# Reading an Antibody Interface Around a Buried-in-Contacts Aspartate

Let's begin with an aspartate. It sits on a loop of the target, just after a helix, and both antibody chains reach for it. A negatively charged residue in the middle of an interface asks each neighbor a question: what do you bring to meet my charge?

The target is a SpoVT-AbrB domain-containing protein from unclassified Chloroflexota. The binder is an antibody Fv, a heavy-chain and a light-chain variable domain, numbered sequentially along each chain. Every structure and every outcome here is computed, not measured, so whether any of these designs really binds is unknown.

Target sequence: MTMTRVVQRVSADGLQLPRELIERWGAQEGQEVVIELARSFIYIVPAELDAVEIADRAATCVFDQVGDATAVGQPERVGERWRVPILLSYRSKQLGVLTYSLRGELLPDESDSAQTMRERSREG

Starting design: VH: QVQLQQSGPELVKPGASVKISCKASGYTLTGSQVNWVKQRPGQGLEWIGRIFLSDGKTNYSEKFKGKATLTADKSSSTAYMHLSSLTSVDSAVYFCARREYNYLSGTYSIYWGQGTSVTVSS VL: DILLTQSPAILSVSPGERVSLSCRASQSIGGSLHWYQQRTNGSPRPLIKYASQSVSGIPSRFSGSGSGTDFTLNINSVESEDIADYFCQQVESLPLTFGAGTKLELK

Predicted starting complex, target first:
């Protein structure tokens, strides 16, 4: 894996990151980040999402891919993951779980597929 | 509570285009989507399509592909429907309907705008 | 597309009567059905969501039942303000579709 290195000079205004570096990292204009100071480095990472923001992403995903008759349960923080139960809107039945990173990335390998949840929604 | 305000009536000539707006006063709820529905005089309701406010994803009824284009401005909570190449069969009242889900309460909310009359006349 | 067939097309009633309006789907939609009221020159007003769930602010005389293909909207004791058109809508699959409606009128 090739690492990108940039030499920057600390100024009276602090330390400014070149725009080209931000673009290669994949951050978008307006995106919030967390800056953490550790003993020997500064970490810059995307801001973590809260339960409401995770629920919104999950709802948009399942309303589009599973159906309007789905509901999003309360997101649960499990380690470095958000797990979001997906329910059938008109009776007590869990269709599956969507798993997100703390930064809101859907993790398909740790989630039930839309196809599986659609099939479960039609079971008697 | 939530009120959807649609833009005013349109009287236009065949071949013209119109853009209808649908503005909500402001809740942020999960999975918000705006659906658009056509109702011709004395006739039932036809679903045109929908747009998700979080990411702008759209779905269209096949009948309205090429006729309707849906957009949204999340910062103003306003959805838009652009209707192109209008003919007399496009004369109707057009409704927006905002569907929202509150995962904390487990409730769905459905709100309808007042309707926008579009009249296409020569 | 999922076809919704509403019957009767017109229903004439006296105040205080109990009425039942039918909506039948061309294929199973589970409980993915909403009911709406539309008064003359008005917008659709949600009455019942997901076949049988109440809507806030709707009088308790309105209730819904059914699943699969056969659905019913009940008005336990009709009031004059209930004179309107009533539509069902399925939300099981795209395109979303509506029934043609039942017109409720006074005798």
């Amino acid at each position: 894996m090739t690492m990108t290195r940039v030499v920057q000079r600390v100024s009276a205004d602090g330390l400014q990151l070149p725009r080209e570096l931000i673009e290669r990292w994949g951050a978008q204009e307006g995106q919030e980040v967390v800056i953490e100071l550790a003993r020997s480095f500064i970490y810059i990472v995307p801001a973590e999402l809260d339960a409401v923001e995770i629920a919104d992403r999950a709802a948009t995903c399942v309303f589009d891919q599973v159906g309007d008759a789905t509901a999003v349960g309360q997101p649960e923080r499990v380690g470095e993951r958000w797990r979001v139960p997906i329910l059938l809107s008109y009776r007590s039945k869990q269709l599956g779980v969507l798993t997100y990173s703390l930064r809101g990335e859907l993790l398909p390998d740790e989630s039930d597929s839309a196809q599986t949840m659609r099939e479960r929604s039609r079971e008697g | 509570q939530v009120q959807l305000q649609q833009s005013g009536p349109e009287l236009v000539k065949p071949g013209a285009s119109v853009k209808i707006s649908c503005k909500a006063s402001g809740y942020t709820l999960t999975g918000s989507q705006v659906n658009w529905v056509k109702q011709r005089p004395g006739q039932g309701l036809e679903w045109i399509g929908r747009i998700f406010l979080s990411d702008g994803k759209t779905n269209y009824s096949e009948k309205f592909k090429g006729k309707a284009t849906l957009t949204a401005d999340k910062s103003s909570s306003t959805a838009y429907m652009h209707l192109s190449s209008l003919t007399s069969v496009d004369s109707a009242v057009y409704f927006c309907a905002r569907r929202e889900y509150n995962y904390l309460s487990g409730t769905y909310s459905i709100y309808w705008g007042q309707g926008t009359s579009v009249t296409v006349s020569s | 597309d999922i076809l919704l067939t509403q019957s009767p097309a017109i229903l004439s009633v006296s105040p205080g009567e109990r009425v039942s309006l039918s909506c039948r789907a061309s294929q199973s939609i589970g409980g993915s059905l909403h009911w709406y009221q539309q008064r003359t020159n008005g917008s659709p007003r949600p009455l019942i969501k997901y076949a049988s769930q109440s809507v806030s602010g709707i009088p308790s005389r309105f209730s819904g039942s059914g699943s699969g293909t056969d659905f019913t909207l009940n008005i336990n004791s009709v009031e004059s303000e209930d004179i309107a058109d009533y539509f069902c809508q399925q939300v099981e699959s795209l395109p979303l579709t509506f029934g043609a409606g039942t017109k409720l009128e006074l005798k």

Our aspartate is target Asp68. In the starting model, heavy-chain Gln33, Arg50 and Arg99 and light-chain Tyr50 all bond to it. Around it lie a helical face (target Ala55, Asp56, Thr60, Phe63, Asp64), a strand (Thr70 to Val72) and a loop with Ser89 and Tyr90. Each mutant is judged against the current lead, the best design so far.

## 1. Light-chain position 96

When lysine in place of light-chain Leu96 is introduced into the current lead, predicted binding to the target improves. This CDR-L3 leucine only grazes target Asp68, whereas the lysine forms a salt bridge with it. The likely reason is charge: a positive side chain suits an acidic neighbor better than a greasy one does. Lys96 is carried forward.

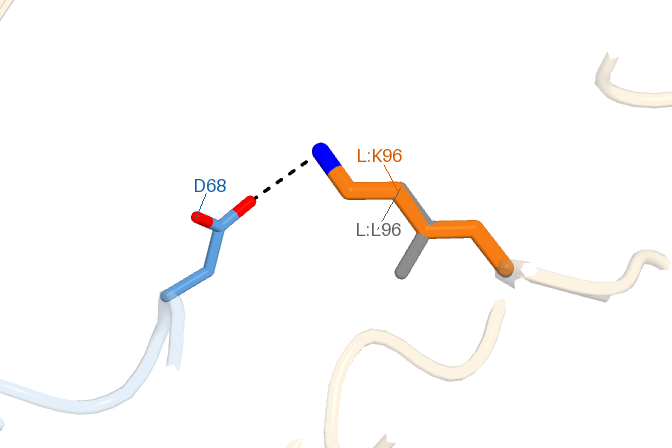
Lysine in place of light-chain Leu96, with the old side chain in gray, the new one in orange and target Asp68 in blue. Throughout, dashed lines are the polar contacts of just the one model drawn; the discussion ignores those that don't recur across predictions.

## 2. Heavy-chain 55 and 108, light-chain 91

It is a triple edit that is being evaluated: asparagine in place of heavy-chain Asp55, arginine in place of heavy-chain Tyr108, and isoleucine in place of light-chain Val91. The resulting binder is predicted to be tighter than the current lead. In CDR-H2, position 55 stays at the fringe of target Thr60 either way. In CDR-H3, Tyr108 has no settled partner in the lead's model, while Arg108 hydrogen-bonds to target Ser89. In CDR-L3, Ile91 keeps Val91's contact with target Asp68 and adds Ala69, perhaps because it is slightly larger. The edits arrive together, so none can claim the gain. All three stay in the lead.

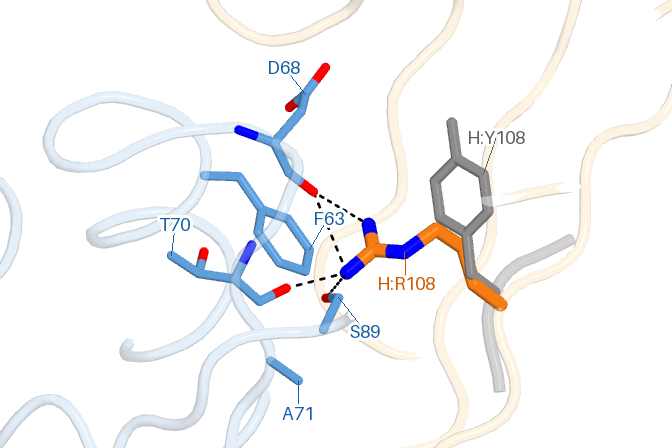
Arginine in place of heavy-chain Tyr108, shown with target Phe63, Asp68, Thr70, Ala71 and Ser89.

## 3. Heavy-chain 55 and 104, light-chain 96

Aspartate in place of heavy-chain Asn55, arginine in place of heavy-chain Leu104 and leucine in place of light-chain Lys96, when placed in the current lead, are predicted to shift binding unfavorably. Two of these restore starting residues. Position 55 looks unchanged beside target Thr60. In CDR-H3, Leu104 nestles against target Gln74, and Arg104 makes only passing contact there. Leu96 gives up the salt bridge to target Asp68, a loss of charge pairing that may well contribute. Light-chain Tyr50 also loses its hydrogen bond to the backbone of Asp68. The lead is unchanged.

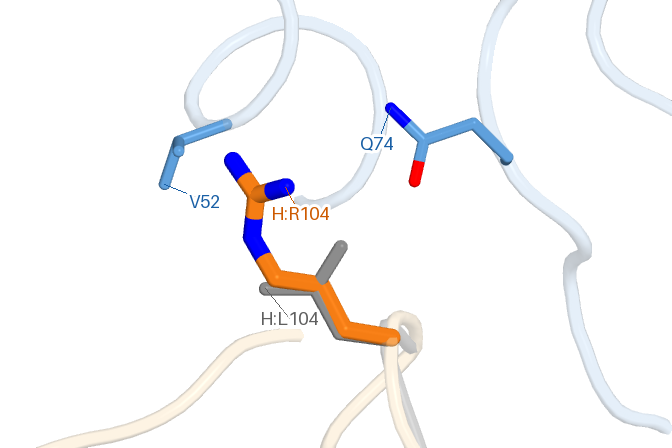
Arginine in place of heavy-chain Leu104, shown with target Val52 and Gln74.

## 4. Heavy-chain position 33

When lysine in place of heavy-chain Gln33 is introduced into the current lead, predicted binding declines sharply. Here is a puzzle for the room. The CDR-H1 glutamine hydrogen-bonds to target Asp68; the lysine makes a salt bridge with the same residue, which on paper sounds like an upgrade. Elsewhere, heavy-chain Leu104 loses its contact with target Gln74, but Tyr103 gains one with Ala51. These contacts don't explain so large a drop. Since this edit stands alone, though, the penalty belongs to it, and Gln33 stays.

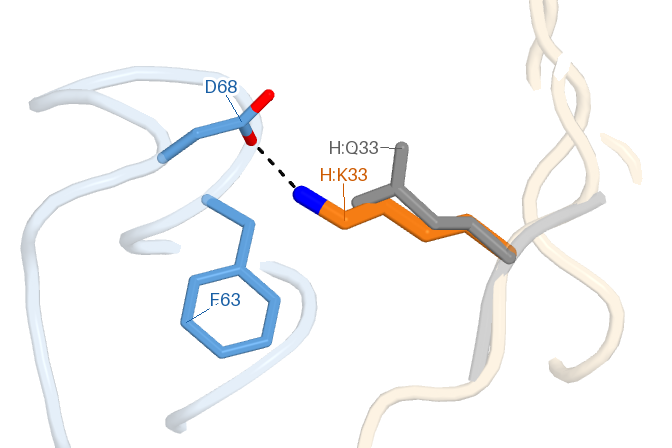
Lysine in place of heavy-chain Gln33, shown with target Phe63 and Asp68.

## 5. Heavy-chain 32, light-chain 31 and 91

It is tryptophan in place of heavy-chain Ser32, leucine in place of light-chain Gly31 and arginine in place of light-chain Ile91 that are being evaluated, and the resulting binder is predicted to be far looser than the current lead. Trp32, in CDR-H1, touches target Asp56 as lightly as the serine does. Leu31, in CDR-L1, gains a contact with target Tyr90. Arg91 keeps Asp68 but drops Ala69. Meanwhile heavy-chain Gln33 and Arg99 both lose their hydrogen bonds to Asp68. One possibility is that the bulky tryptophan disturbs its neighbors, but the bundle can't prove it. The lead stands.

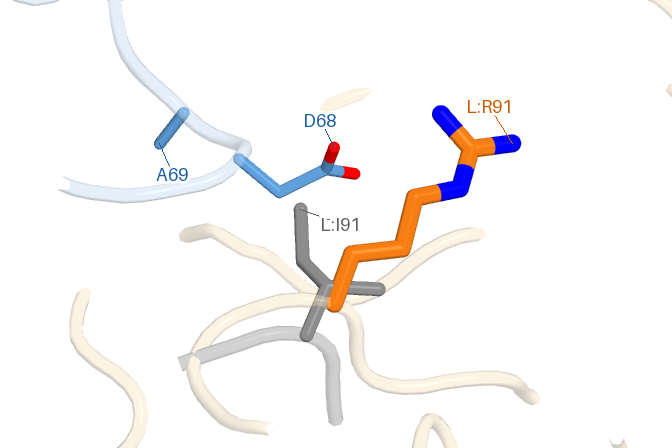
Arginine in place of light-chain Ile91, shown with target Asp68 and Ala69.

## 6. Heavy-chain 31 and 101

Valine in place of heavy-chain Gly31 and phenylalanine in place of heavy-chain Tyr101, when placed in the current lead, are predicted to shift binding unfavorably. In CDR-H1, Gly31 bonds through its own backbone to target Asp56. Val31 trades that for contacts with Asp56, Ala59 and Phe63, and neighboring Thr30 loses its hold on Ala55 and Asp56. In CDR-H3, Phe101 still lies against target Phe63, Ala71 and Val72, but the hydrogen bond to the backbone of Val72 is gone, as expected for a ring without a hydroxyl. How the two edits share the cost is unclear. Neither is kept.

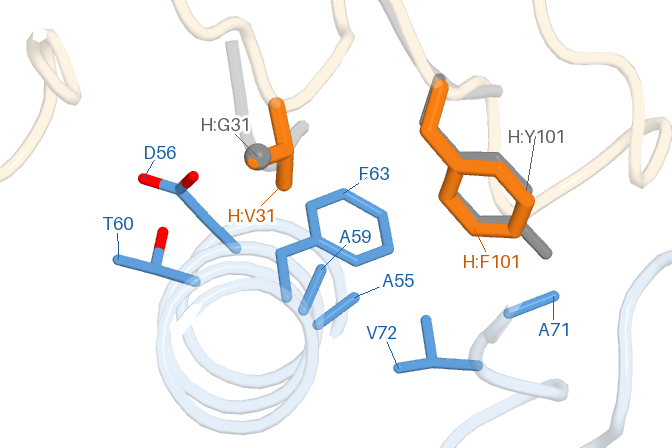
Valine in place of heavy-chain Gly31 and phenylalanine in place of heavy-chain Tyr101, shown with target Ala55, Asp56, Ala59, Thr60, Phe63, Ala71 and Val72.

## 7. Heavy-chain 30 and 99

When valine in place of heavy-chain Thr30 and asparagine in place of heavy-chain Arg99 are introduced into the current lead, predicted binding to the target improves. Val30, in CDR-H1, covers target Ala55 and Asp56 just as the threonine does. In CDR-H3, Arg99 leans on target Phe63 and Asp68 and hydrogen-bonds to the backbone of Asp68, while Asn99 merely brushes Asp68. So contacts are lost, yet the prediction gets better, and the contacts don't tell us why. Both edits join the lead.

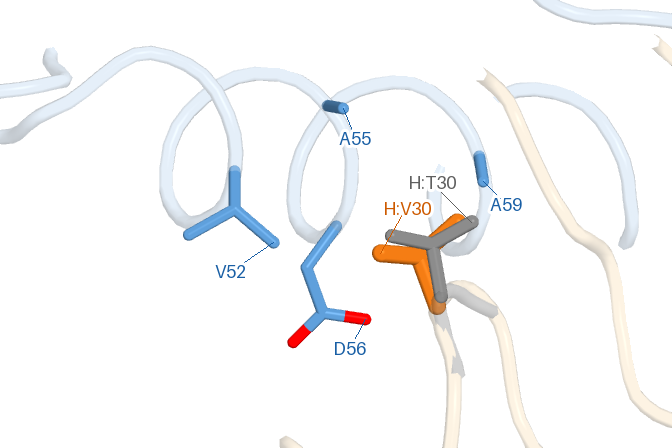
Valine in place of heavy-chain Thr30, shown with target Val52, Ala55, Asp56 and Ala59.

## 8. Heavy-chain 103 and 108, light-chain 30

It is phenylalanine in place of heavy-chain Tyr103, tyrosine in place of heavy-chain Arg108 and proline in place of light-chain Gly30 that are being evaluated, and the resulting binder is predicted to be looser than the current lead. Phe103 keeps the CDR-H3 tyrosine's contacts with target Val52, Ala55, Gln74 and Pro75 and adds Val72. Pro30, in CDR-L1, gains Tyr90. Arg108 now contacts target Phe63 and Asp68 and hydrogen-bonds to the backbone of Asp68 and Thr70; Tyr108 keeps only Phe63. Losing a positive charge beside Asp68 may be part of the cost. The lead carries on as before.

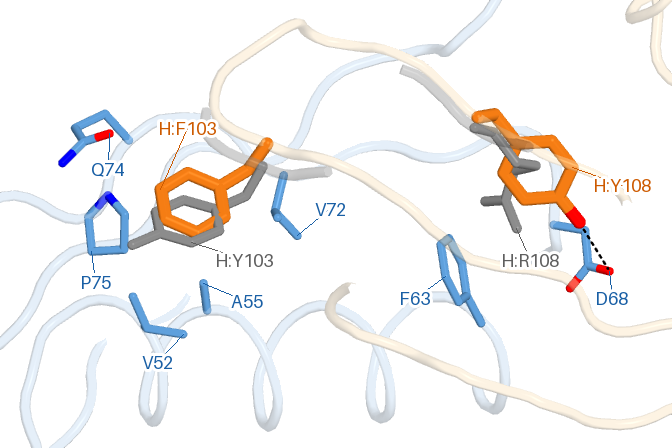
Phenylalanine in place of heavy-chain Tyr103 and tyrosine in place of heavy-chain Arg108, shown with target Val52, Ala55, Phe63, Asp68, Val72, Gln74 and Pro75.

## 9. Heavy-chain 103, light-chain 30 and 53

Arginine in place of heavy-chain Tyr103, arginine in place of light-chain Gly30 and valine in place of light-chain Gln53, when placed in the current lead, are predicted to shift binding strongly in the unfavorable direction. Arg103 swaps the tyrosine's broad contact for a hydrogen bond to target Gln74. Arg30 finds new partners in target Ser121 and Arg122, but light-chain Glu92 loses its salt bridge with Arg122. In CDR-L2, Gln53 hydrogen-bonds to the backbone of target Ser89; nonpolar Val53 has no side-chain group to do so, a plausible share of the loss. None of the three is adopted.

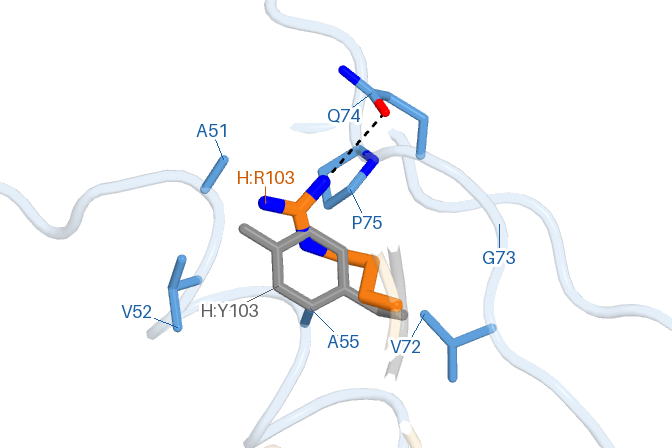
Arginine in place of heavy-chain Tyr103, shown with target Ala51, Val52, Ala55, Val72, Gly73, Gln74 and Pro75.

## 10. Heavy-chain 54 and 103, light-chain 91

When aspartate in place of heavy-chain Ser54, valine in place of heavy-chain Tyr103 and leucine in place of light-chain Ile91 are introduced into the current lead, predicted binding declines sharply. Asp54, in CDR-H2, keeps the serine's hydrogen bond to target Thr60, and Leu91 keeps Asp68 and Ala69. Val103 is where the contacts shift: it reaches target Ala55 and Asp56 but abandons Val52, Gln74 and Pro75. A small side chain probably can't cover what an aromatic ring covers. Gly31's backbone bond to Asp56 disappears too. The lead is retained.

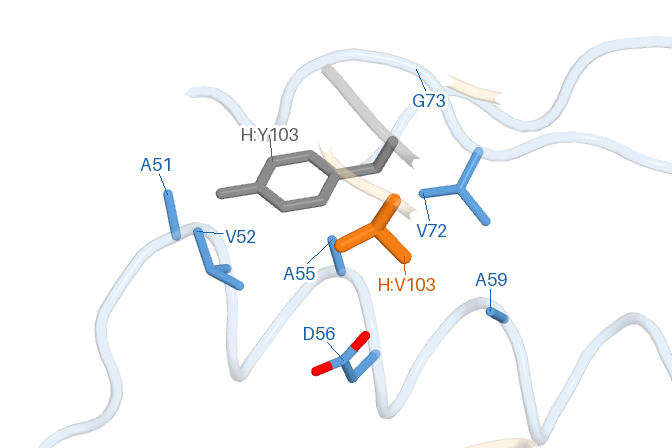
Valine in place of heavy-chain Tyr103, shown with target Ala51, Val52, Ala55, Asp56, Ala59, Val72 and Gly73.

## 11. Heavy-chain 32, 99 and 108

It is aspartate in place of heavy-chain Ser32, arginine in place of heavy-chain Asn99 and tyrosine in place of heavy-chain Arg108 that are being evaluated, and the resulting binder is predicted to be looser than the current lead. Arg99 recovers contacts with target Phe63 and Asp68, including a salt bridge. Tyr108 keeps Phe63 and the backbone of Thr70 but lets go of Asp68. Asp32 stays at the edge of target Asp56, where like charges may be unwelcome. Again, a richer set of contacts at position 99 doesn't bring a better prediction. The lead holds its place.

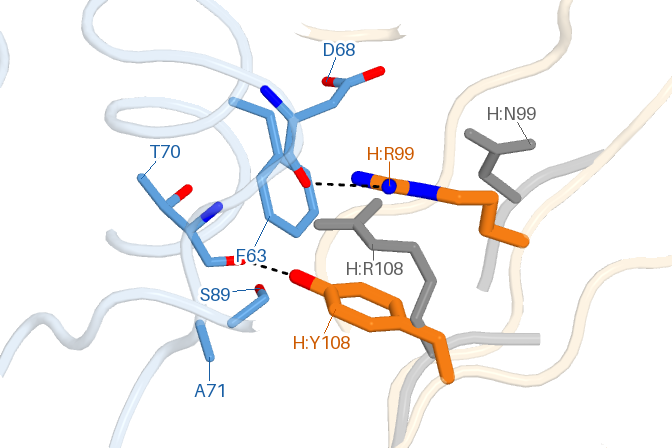
Tyrosine in place of heavy-chain Arg108 and arginine in place of heavy-chain Asn99, shown with target Phe63, Asp68, Thr70, Ala71 and Ser89.

## 12. Heavy-chain 50 and 101, light-chain 50

Isoleucine in place of heavy-chain Arg50, histidine in place of heavy-chain Tyr101 and glutamate in place of light-chain Tyr50, when placed in the current lead, are predicted to shift binding strongly in the unfavorable direction. Before the edits, Arg50 in CDR-H2 forms salt bridges with target Asp64 and Asp68, Tyr101 covers Phe63, Ala71 and Val72, and light-chain Tyr50 spans Asp68, Ala69, Ser89 and Tyr90. Afterward the model can't place the new side chains reliably, so their contacts can't be read. Uncharged isoleucine cannot form Arg50's salt bridges, which may be one factor. All three edits are dropped.

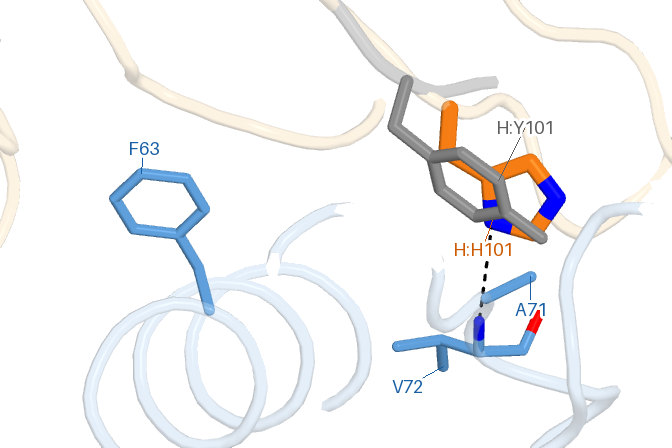
Histidine in place of heavy-chain Tyr101, shown with target Phe63, Ala71 and Val72.

## 13. Heavy-chain position 52

When isoleucine in place of heavy-chain Phe52 is introduced into the current lead, predicted binding declines sharply. The CDR-H2 phenylalanine lies across target Thr60, Phe63 and Asp64; the isoleucine keeps only Thr60. Nearby, Arg50 loses its salt bridge with Asp64, and Tyr101 loses Phe63. The smaller, non-aromatic side chain probably leaves the helix poorly covered. This edit is alone, so the loss is its own, and Phe52 remains.

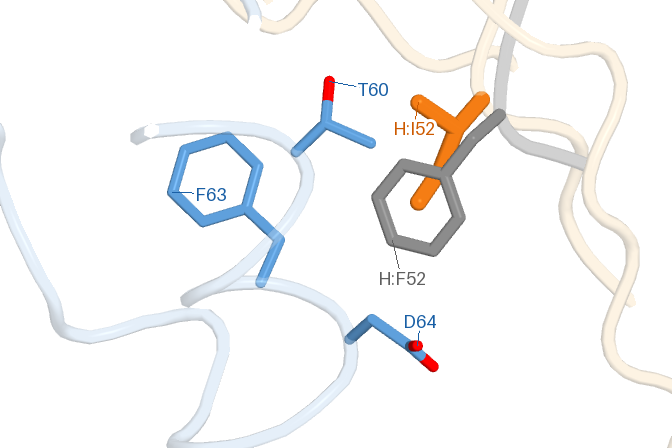
Isoleucine in place of heavy-chain Phe52, shown with target Thr60, Phe63 and Asp64.

## 14. Heavy-chain 31 and 108, light-chain 32

It is alanine in place of heavy-chain Gly31, asparagine in place of heavy-chain Arg108 and asparagine in place of light-chain Ser32 that are being evaluated, and the resulting binder is predicted to be far looser than the current lead. Ala31 touches target Ala59 and Phe63, but the backbone bond to Asp56 is lost. Asn108 only skims Asp68, Thr70 and Ser89; it is shorter than arginine and uncharged, which may matter here. Light-chain position 32 looks the same either way, though nearby Gln53 loses its bond to the backbone of Ser89. The lead from mutant 7 remains.

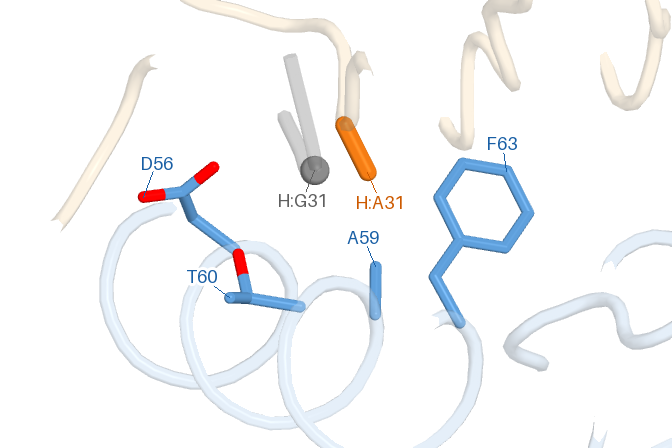
Alanine in place of heavy-chain Gly31, shown with target Asp56, Ala59, Thr60 and Phe63.

## The overall best

The best design is therefore mutant 7, predicted to bind far better than the start. It carries Val30, Asn55, Asn99 and Arg108 in the heavy chain, and Ile91 and Lys96 in the light chain.

Final design: VH: QVQLQQSGPELVKPGASVKISCKASGYTLVGSQVNWVKQRPGQGLEWIGRIFLSNGKTNYSEKFKGKATLTADKSSSTAYMHLSSLTSVDSAVYFCARNEYNYLSGTRSIYWGQGTSVTVSS VL: DILLTQSPAILSVSPGERVSLSCRASQSIGGSLHWYQQRTNGSPRPLIKYASQSVSGIPSRFSGSGSGTDFTLNINSVESEDIADYFCQQIESLPKTFGAGTKLELK

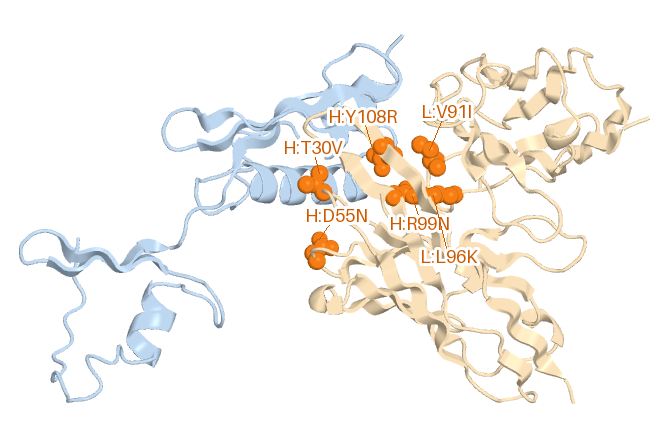
The whole final complex, with the target in pale blue, the binder in pale orange and the side chains that differ from the start as orange spheres.

## What this target wants from a binder

Around target Asp68, the predictions favor positive charge, but only in the right place. Lysine at light-chain 96 helps on its own, yet lysine at heavy-chain 33 hurts on its own, so glutamine belongs there. Arginine at heavy-chain 108 enters in a winning bundle, and tyrosine and asparagine there appear only in losing ones. Heavy-chain Arg50 seems worth keeping, and Asn99 looks preferable to arginine, but both readings come from combined edits.

Along the helix, the predictions favor an aromatic at heavy-chain 52, and that lesson is isolated. They also lean toward tyrosine at heavy-chain 101 and 103, and toward glycine at 31, where both valine and alanine cost the backbone bond to target Asp56. On the light chain, Tyr50, Gln53 and Ile91 look like residues to leave alone, again with doubt, since their replacements came in company.

What to avoid? Shrinking Phe52, and assuming that a new salt bridge or a longer list of contacts must mean a better binder. Positions 33 and 99 both warn against that.